# Side-chain substitutions in a nanobody designed against a lytic transglycosylase

The target is Lytic transglycosylase catalytic, from Calditerrivibrio nitroreducens.

Target sequence: MKTFFCLLLSFISSVAYPYCFDEAEKIYNVNKELLIAIAKVESNMRPDAINWNRNGTFDYGVMQINSAWYYELGEEKWHKLADPCENVKTGAMILSKCIKKYGFNWKAVDCYNKGSKASDFSSYVLKVYKQLVSSSKNKKVMDQ

Starting nanobody (numbered sequentially, not by an antibody scheme): EVQLVESGGGLVQAGGSLRLSCVASGITVGTRIMAWYRQPPGNERDWVATIFKDKSSYADSVKGRFTVSRDNAKNTLYLQMNSLEPEDTATYYCWDLRYKIWGQGTLVTVSS

Backbone model:
Amino acid sequence: MKTFFCLLLSFISSVAYPYCFDEAEKIYNVNKELLIAIAKVESNMRPDAINWNRNGTFDYGVMQINSAWYYELGEEKWHKLADPCENVKTGAMILSKCIKKYGFNWKAVDCYNKGSKASDFSSYVLKVYKQLVSSSKNKKVMDQ
Amino acid sequence: EVQLVESGGGLVQAGGSLRLSCVASGITVGTRIMAWYRQPPGNERDWVATIFKDKSSYADSVKGRFTVSRDNAKNTLYLQMNSLEPEDTATYYCWDLRYKIWGQGTLVTVSS
Repeated sequence: MKTFFCLLLSFISSVAYPYCFDEAEKIYNVNKELLIAIAKVESNMRPDAINWNRNGTFDYGVMQINSAWYYELGEEKWHKLADPCENVKTGAMILSKCIKKYGFNWKAVDCYNKGSKASDFSSYVLKVYKQLVSSSKNKKVMDQ
Repeated sequence: EVQLVESGGGLVQAGGSLRLSCVASGITVGTRIMAWYRQPPGNERDWVATIFKDKSSYADSVKGRFTVSRDNAKNTLYLQMNSLEPEDTATYYCWDLRYKIWGQGTLVTVSS
């Protein structure tokens, strides 16, 4: 009788879904507080979020990875984006490309949303800034 | 070898309905990202509908009239087209996003 309760407890402890913001920061050299702010703006941290775009593409998961990436990622990697850790790492990779292109500034943040049509002052940038300001740490991260 | 074969096109009067089929071989339509596009005579291909898992989306011009679905037992993607208009006249293509392949297309002509 008592041995069955131990087995049940081990199953409960195996259901953890970390977002891997710390790991993504280290791999891609991007600030984790910025990644968290983007995740909140994009999906409110929801791994199952889908937002359909008018051009026939859609944005998927915690970091709202666009379905155009399906070609480059392939079927197996794309389906792993349901995992919040894999989704955040992929979003960090995309943000790192934007930072490499534009530098560490608000245009790079807007690039995450708009790609090559990024600007310094957009509604997206203001939403990300607002998320950062809700924490005292966030002002230090973006030092303008 | 991956192939997509569209069928079900034809001539229909305005207000009519058609169901297009896209039979896949070499891949399973399953949960893949697949789409329908259409090419009006002398124009670029336009997006019509996308399906991923059990979720779908439509171009504004076809919302409420067209429905994309799939039957995994038949390995087939469908496009149900209702309340057809002359502006829906086009060659319709099935599209697989991963392999970026098109079928041969099936012609839909809507007469007034």

All structures and outcomes below come from a structural model, so they are plausible predictions that no measurement has confirmed.

## Trial 1: S57->T

The binder's S57, in CDR2, rests against the target's strand residue W52. With S57->T, the design scores below the starting sequence, which remains the current lead. The model cannot place the variant reliably. Threonine keeps the hydroxyl but adds a methyl branch next to the backbone, which may fit poorly beside the tryptophan.

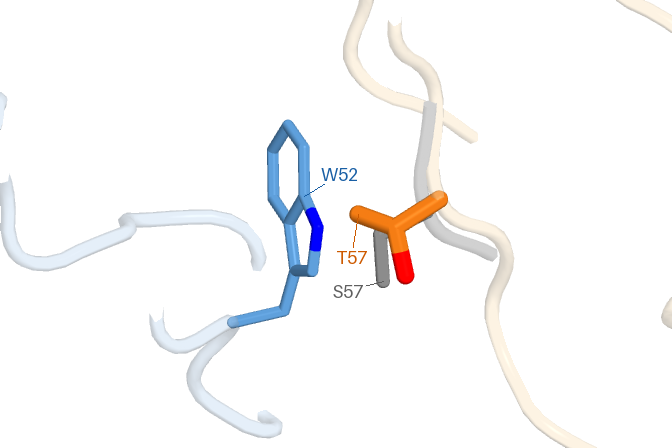
S57->T beside the target's W52, with the old side chain in gray, the new one in orange and target residues in blue. These views use one predicted model apiece and draw its polar contacts as dashes; the text follows the consensus of the predictions, so the two can differ.

## Trial 2: L97->F + R98->W

In the binder's CDR3, L97 touches the target's helical S67 and Y70, while R98 lies against Y70 and G74. Making both aromatic is predicted to be deleterious, and no dependable binding geometry emerges. Adjacent bulky rings might crowd this surface, but either substitution alone could be responsible.

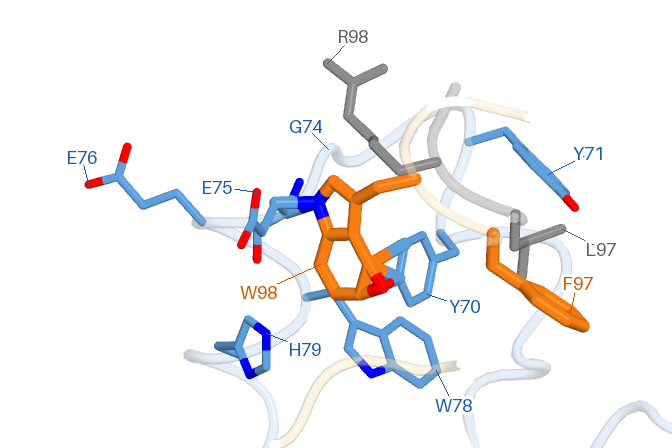
L97->F + R98->W with the target's Y70, Y71, G74, E75, E76, W78 and H79.

## Trial 3: F52->L

The binder's F52, in CDR2, sits among the target's F58, Y60, W78 and H79. Leucine here scores below the current lead and leaves the docking uncertain. It is still hydrophobic, but it lacks the broad, flat face that probably suits this aromatic cluster.

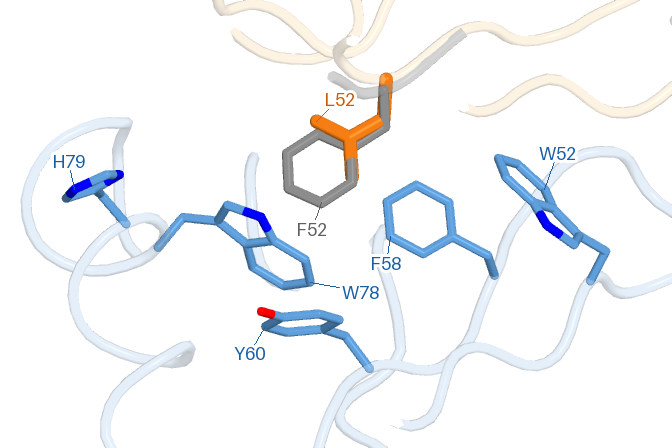
F52->L among the target's W52, F58, Y60, W78 and H79.

## Trial 4: R32->D + L97->M

The binder's R32, in CDR1, forms a salt bridge with the target's E75, and L97 contacts the target's S67 and Y70. This pair of substitutions is predicted to be neutral and is not kept.

D32 hydrogen-bonds to the target's Y70 but puts a negative charge near E75, and M97 retains only the S67 contact. Elsewhere, the binder's R98 leaves G74 and takes over the bridge to E75, while its T31 hydrogen-bonds to E75 and, through the backbone, to H79. The bridge from the binder's D60 to the target's R54 disappears. These gains and losses may roughly cancel.

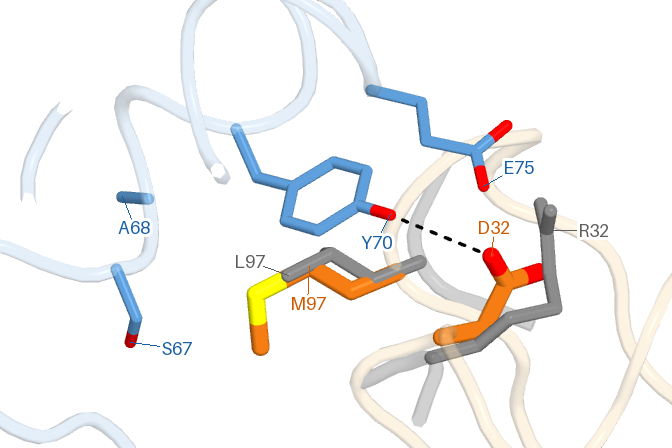
R32->D + L97->M with the target's S67, A68, Y70 and E75.

## Trial 5: T50->W

The binder's T50, in CDR2, touches the target's W52 and hydrogen-bonds to the backbone of its G56. T50->W is predicted to be deleterious, with the binder's placement left in doubt. Tryptophan removes the hydroxyl and is probably too large for a position so close to the target's backbone.

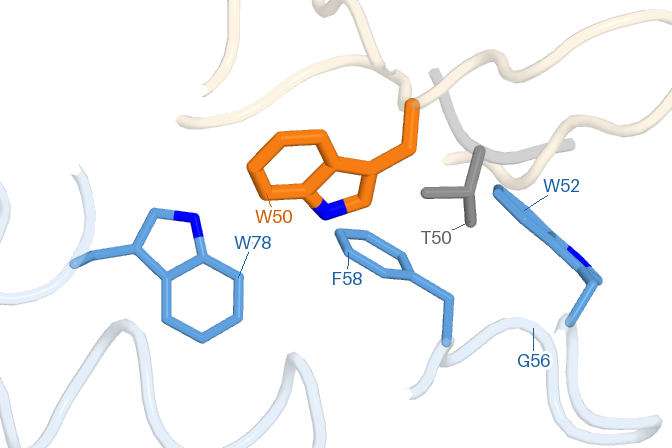
T50->W with the target's W52, G56, F58 and W78.

## Trial 6: F52->H

Histidine now replaces the binder's F52, the ring that meets the target's F58, Y60, W78 and H79. The variant scores below the current lead, and the model settles on no trustworthy complex. Aromaticity alone seems insufficient, since histidine's smaller, more polar ring offers less hydrophobic surface.

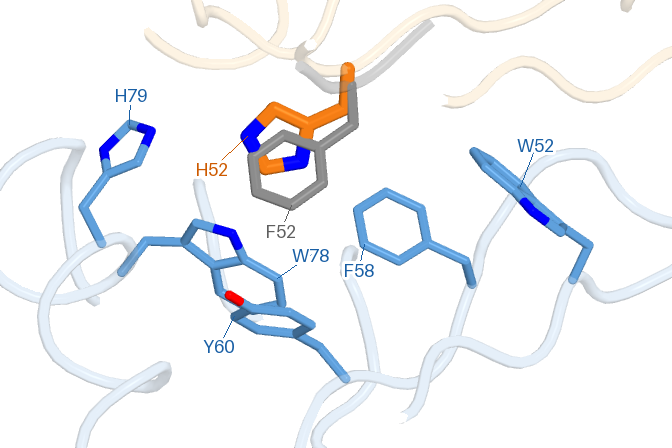
F52->H, laid onto the earlier design's pose, with the target's W52, F58, Y60, W78 and H79.

## Trial 7: L97->I + K100->R

Both positions are in the binder's CDR3, where L97 meets the target's S67 and Y70 and K100 lies along its Y71. Together the substitutions score about level with the current lead, which stays in place. I97 touches Y70 but no longer S67, and R100 still contacts Y71. The result probably reflects how little the chemistry changes, as one position stays aliphatic and the other positive.

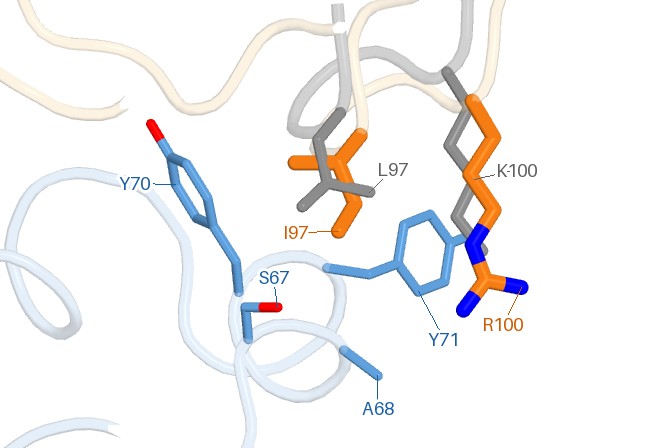
L97->I + K100->R with the target's S67, A68, Y70 and Y71.

## Trial 8: I33->L

The binder's I33, in CDR1, nestles against the target's F58, Y70 and W78. Its isomer leucine is predicted to be deleterious and yields no reliable docked structure. Size and hydrophobicity are essentially unchanged, so the surrounding rings appear sensitive to side-chain shape.

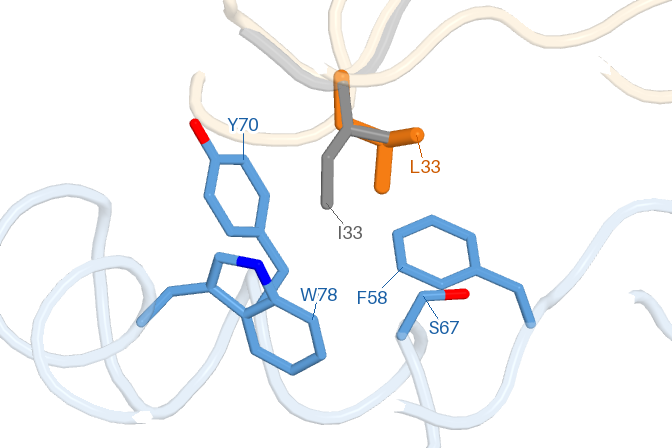
I33->L, laid onto the earlier design's pose, with the target's F58, S67, Y70 and W78.

## Trial 9: I33->E + F52->G

The binder's I33 and F52 both contact the target's F58 and W78, with I33 also reaching Y70, and F52 reaching Y60 and H79. The double substitution scores far below the current lead, and its binding mode is unresolved. Putting a charge among aromatic rings and deleting a nearby ring could each be costly, though their shares cannot be separated.

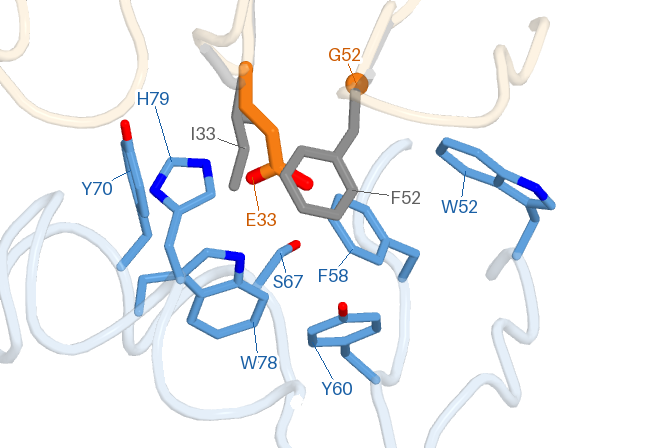
I33->E + F52->G, laid onto the earlier design's pose, with the target's W52, F58, Y60, S67, Y70, W78 and H79.

## Trial 10: F52->T

Threonine takes the place of the binder's F52 against the target's F58, Y60, W78 and H79. The prediction is that this is deleterious, again without a convincing placement. Like leucine and histidine, threonine is smaller than phenylalanine, which suggests that this site needs a large ring to fill it.

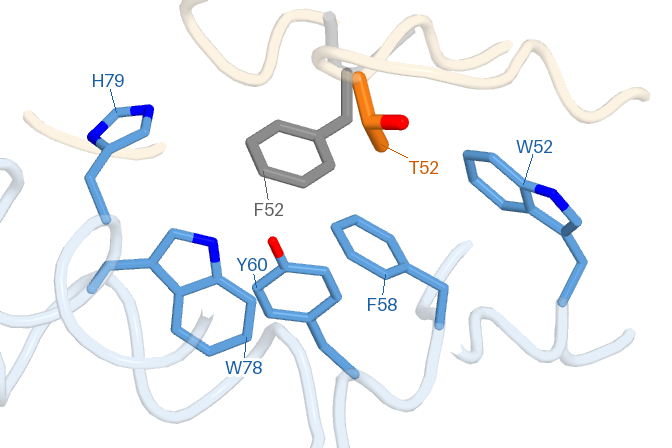
F52->T, laid onto the earlier design's pose, with the target's W52, F58, Y60, W78 and H79.

## Trial 11: R98->G

The binder's R98 lies against the target's Y70 and G74. Removing its side chain is predicted to be beneficial, and this variant becomes the current lead. G98 only grazes the target's Y70 and Y71, so added contact does not explain the gain. Glycine may relieve crowding or let CDR3 bend more comfortably.

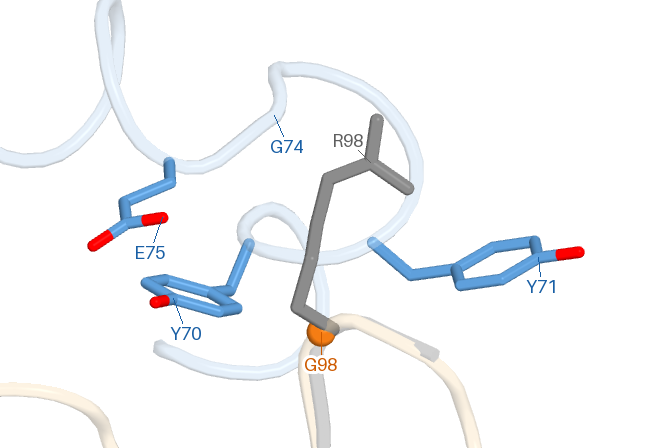
R98->G with the target's Y70, Y71, G74 and E75.

## Trial 12: K55->V + K100->M

In the current lead, the binder's K55 in CDR2 only brushes the target's I50 and W52, while K100 rests on its Y71. Replacing both lysines is predicted to be strongly deleterious, and the model finds no credible arrangement for the complex. Each substitution trades a positive charge for a hydrophobic group. That loss of charge may matter, but this trial cannot show where.

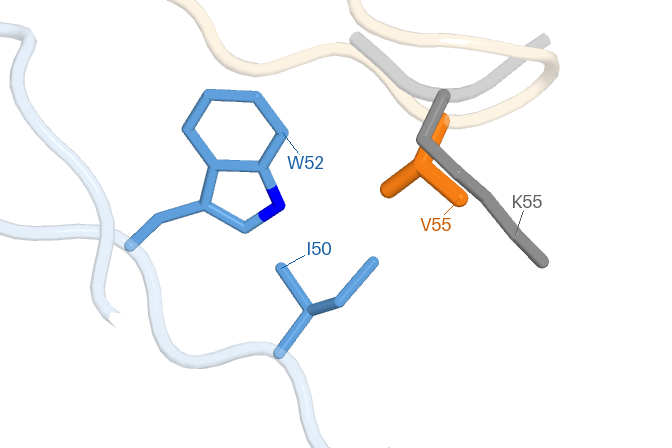
K55->V, one of the two substitutions, with the target's I50 and W52.

## Trial 13: L97->F

The binder's L97, now followed by G98, contacts the target's S67 and Y70. Phenylalanine here scores far above the current lead and is carried forward together with G98.

F97 touches the same residues, and its ring probably covers Y70 better than leucine does. The binder's framework residue W47 gains contact with the target's R54, while the hydrogen bond from the binder's K53 to the target's Y60 is lost. In trial 2, this same substitution was part of a deleterious pair. The designs differ only at position 98, so the benefit of F97 may depend on having a small neighbor.

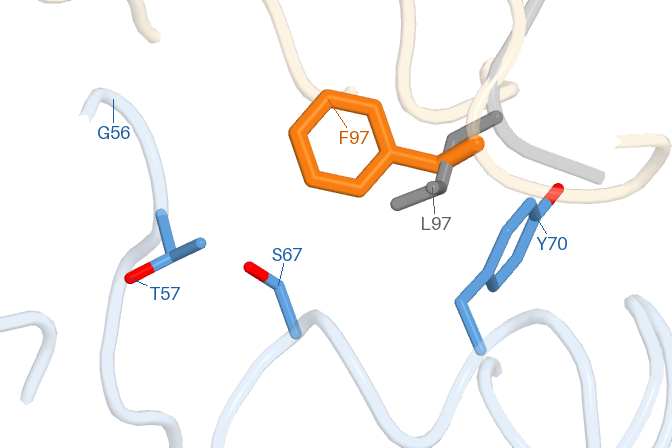
L97->F with the target's G56, T57, S67 and Y70.

## Trial 14: I33->V

Valine shortens the binder's I33, which contacts the target's F58, Y70 and W78, by one carbon. The design scores below the current lead. V33 reaches the same rings, the binder's T31 gains a backbone hydrogen bond to the target's H79, and K53 regains its bond to Y60. These contacts do not account for the decline, but valine may fill the space less snugly.

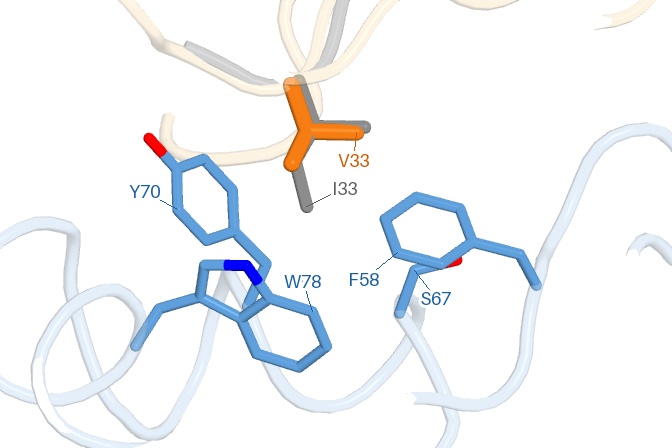
I33->V with the target's F58, S67, Y70 and W78.

## Trial 15: K100->F

The binder's K100 runs alongside the target's Y71. K100->F is predicted to be strongly deleterious. F100 still touches Y71, the binder's K53 again hydrogen-bonds to the target's Y60, and F97 gains contact with T57, so the contacts offer no explanation. A long, positive side chain may be what suits this tyrosine, perhaps through a cation–π interaction. That would fit the neutral pair containing arginine and the strongly deleterious pair containing methionine.

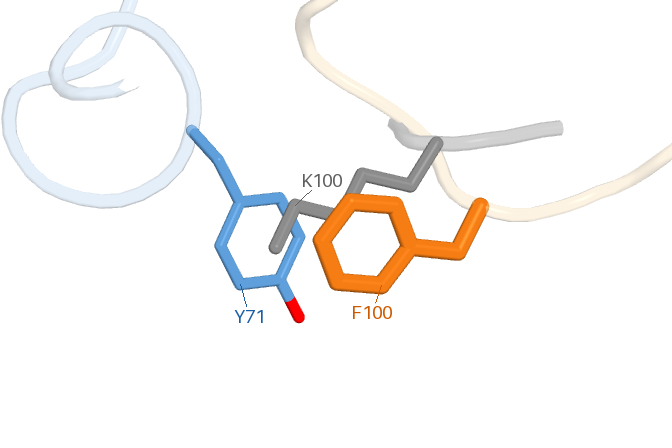
K100->F beside the target's Y71.

## Trial 16: I33->M + K55->L

The binder's I33 sits against the target's F58, Y70 and W78, and in the current lead K55 touches the target's I50. With both replaced, the design scores far below that lead.

M33 keeps the aromatic contacts, adds S67 and makes a backbone hydrogen bond to Y70. L55 stays on I50, while the binder's F97 loses S67. Methionine may intrude on the space F97 uses, although losing the charge at position 55 could also contribute.

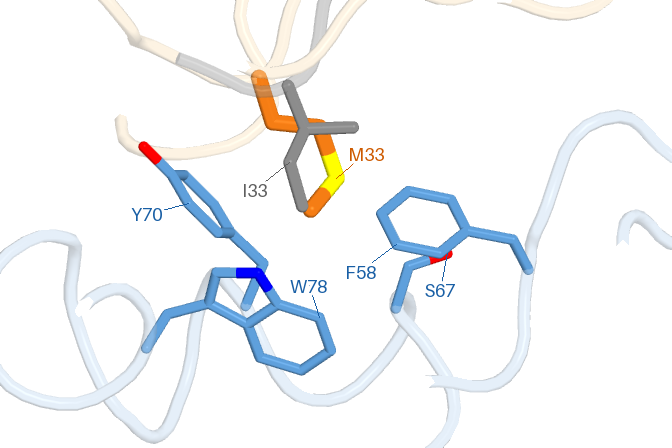
I33->M, one of the two substitutions, with the target's F58, S67, Y70 and W78.

## Trial 17: F52->W + S57->N

In CDR2, the binder's F52 contacts the target's F58, Y60, W78 and H79, and S57 leans on the target's W52. This combination is predicted to be beneficial and becomes the current lead.

The binder's new W52 keeps F58, Y60 and W78, gives up H79 and reaches I50. N57 maintains the contact with the target's W52. A larger ring filling the aromatic cluster would fit the earlier results at position 52, but neither substitution is tested alone, so the gain belongs to the pair.

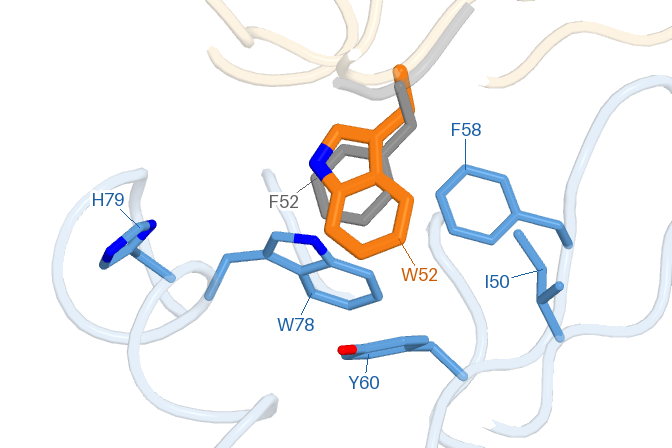
F52->W, one of the two substitutions, with the target's I50, F58, Y60, W78 and H79.

## The final design

The best design overall carries F52->W + S57->N + L97->F + R98->G. It scores far above the starting nanobody, and its interface is predicted with confidence.

Final sequence: EVQLVESGGGLVQAGGSLRLSCVASGITVGTRIMAWYRQPPGNERDWVATIWKDKSNYADSVKGRFTVSRDNAKNTLYLQMNSLEPEDTATYYCWDFGYKIWGQGTLVTVSS

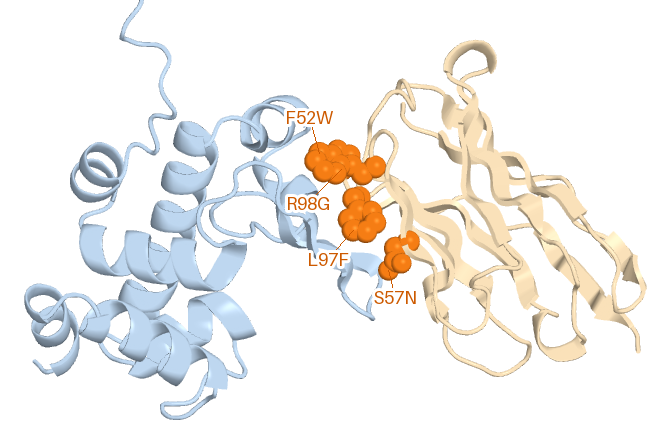
The whole final complex, with the target in pale blue, the binder in pale orange and the side chains that differ from the start as orange spheres.

## What this target wants from a binder

The predictions favor closely fitted hydrophobic side chains on the target's aromatic surface. Binder position 52 needs a large ring against the target's F58, Y60 and W78: phenylalanine, or tryptophan as tested with N57. Position 33 prefers isoleucine against F58, Y70 and W78, even over leucine or valine. Phenylalanine at 97, on the target's S67 and Y70, gives the largest predicted gain, with glycine beside it at 98.

Around this core, the model favors a small residue such as threonine at binder position 50, by the target's W52 and G56, and a positive side chain at 100, on Y71. Serine or asparagine at 57 appears to suit the target's W52. The binder's W47 covers the target's R54, N55 and G56 but is never varied. R32 keeps its salt bridge to E75, though trial 4 suggests that other contacts can stand in for it.

The predictions argue against smaller side chains at binder position 52, tryptophan at 50, threonine at 57, bulky rings at both 97 and 98, and hydrophobic replacements for K100. Hydrophobic residues at 55 are also suspect, though tested only in pairs. Extra contacts alone are a poor guide here, since several variants gain hydrogen bonds and still score below the lead they came from.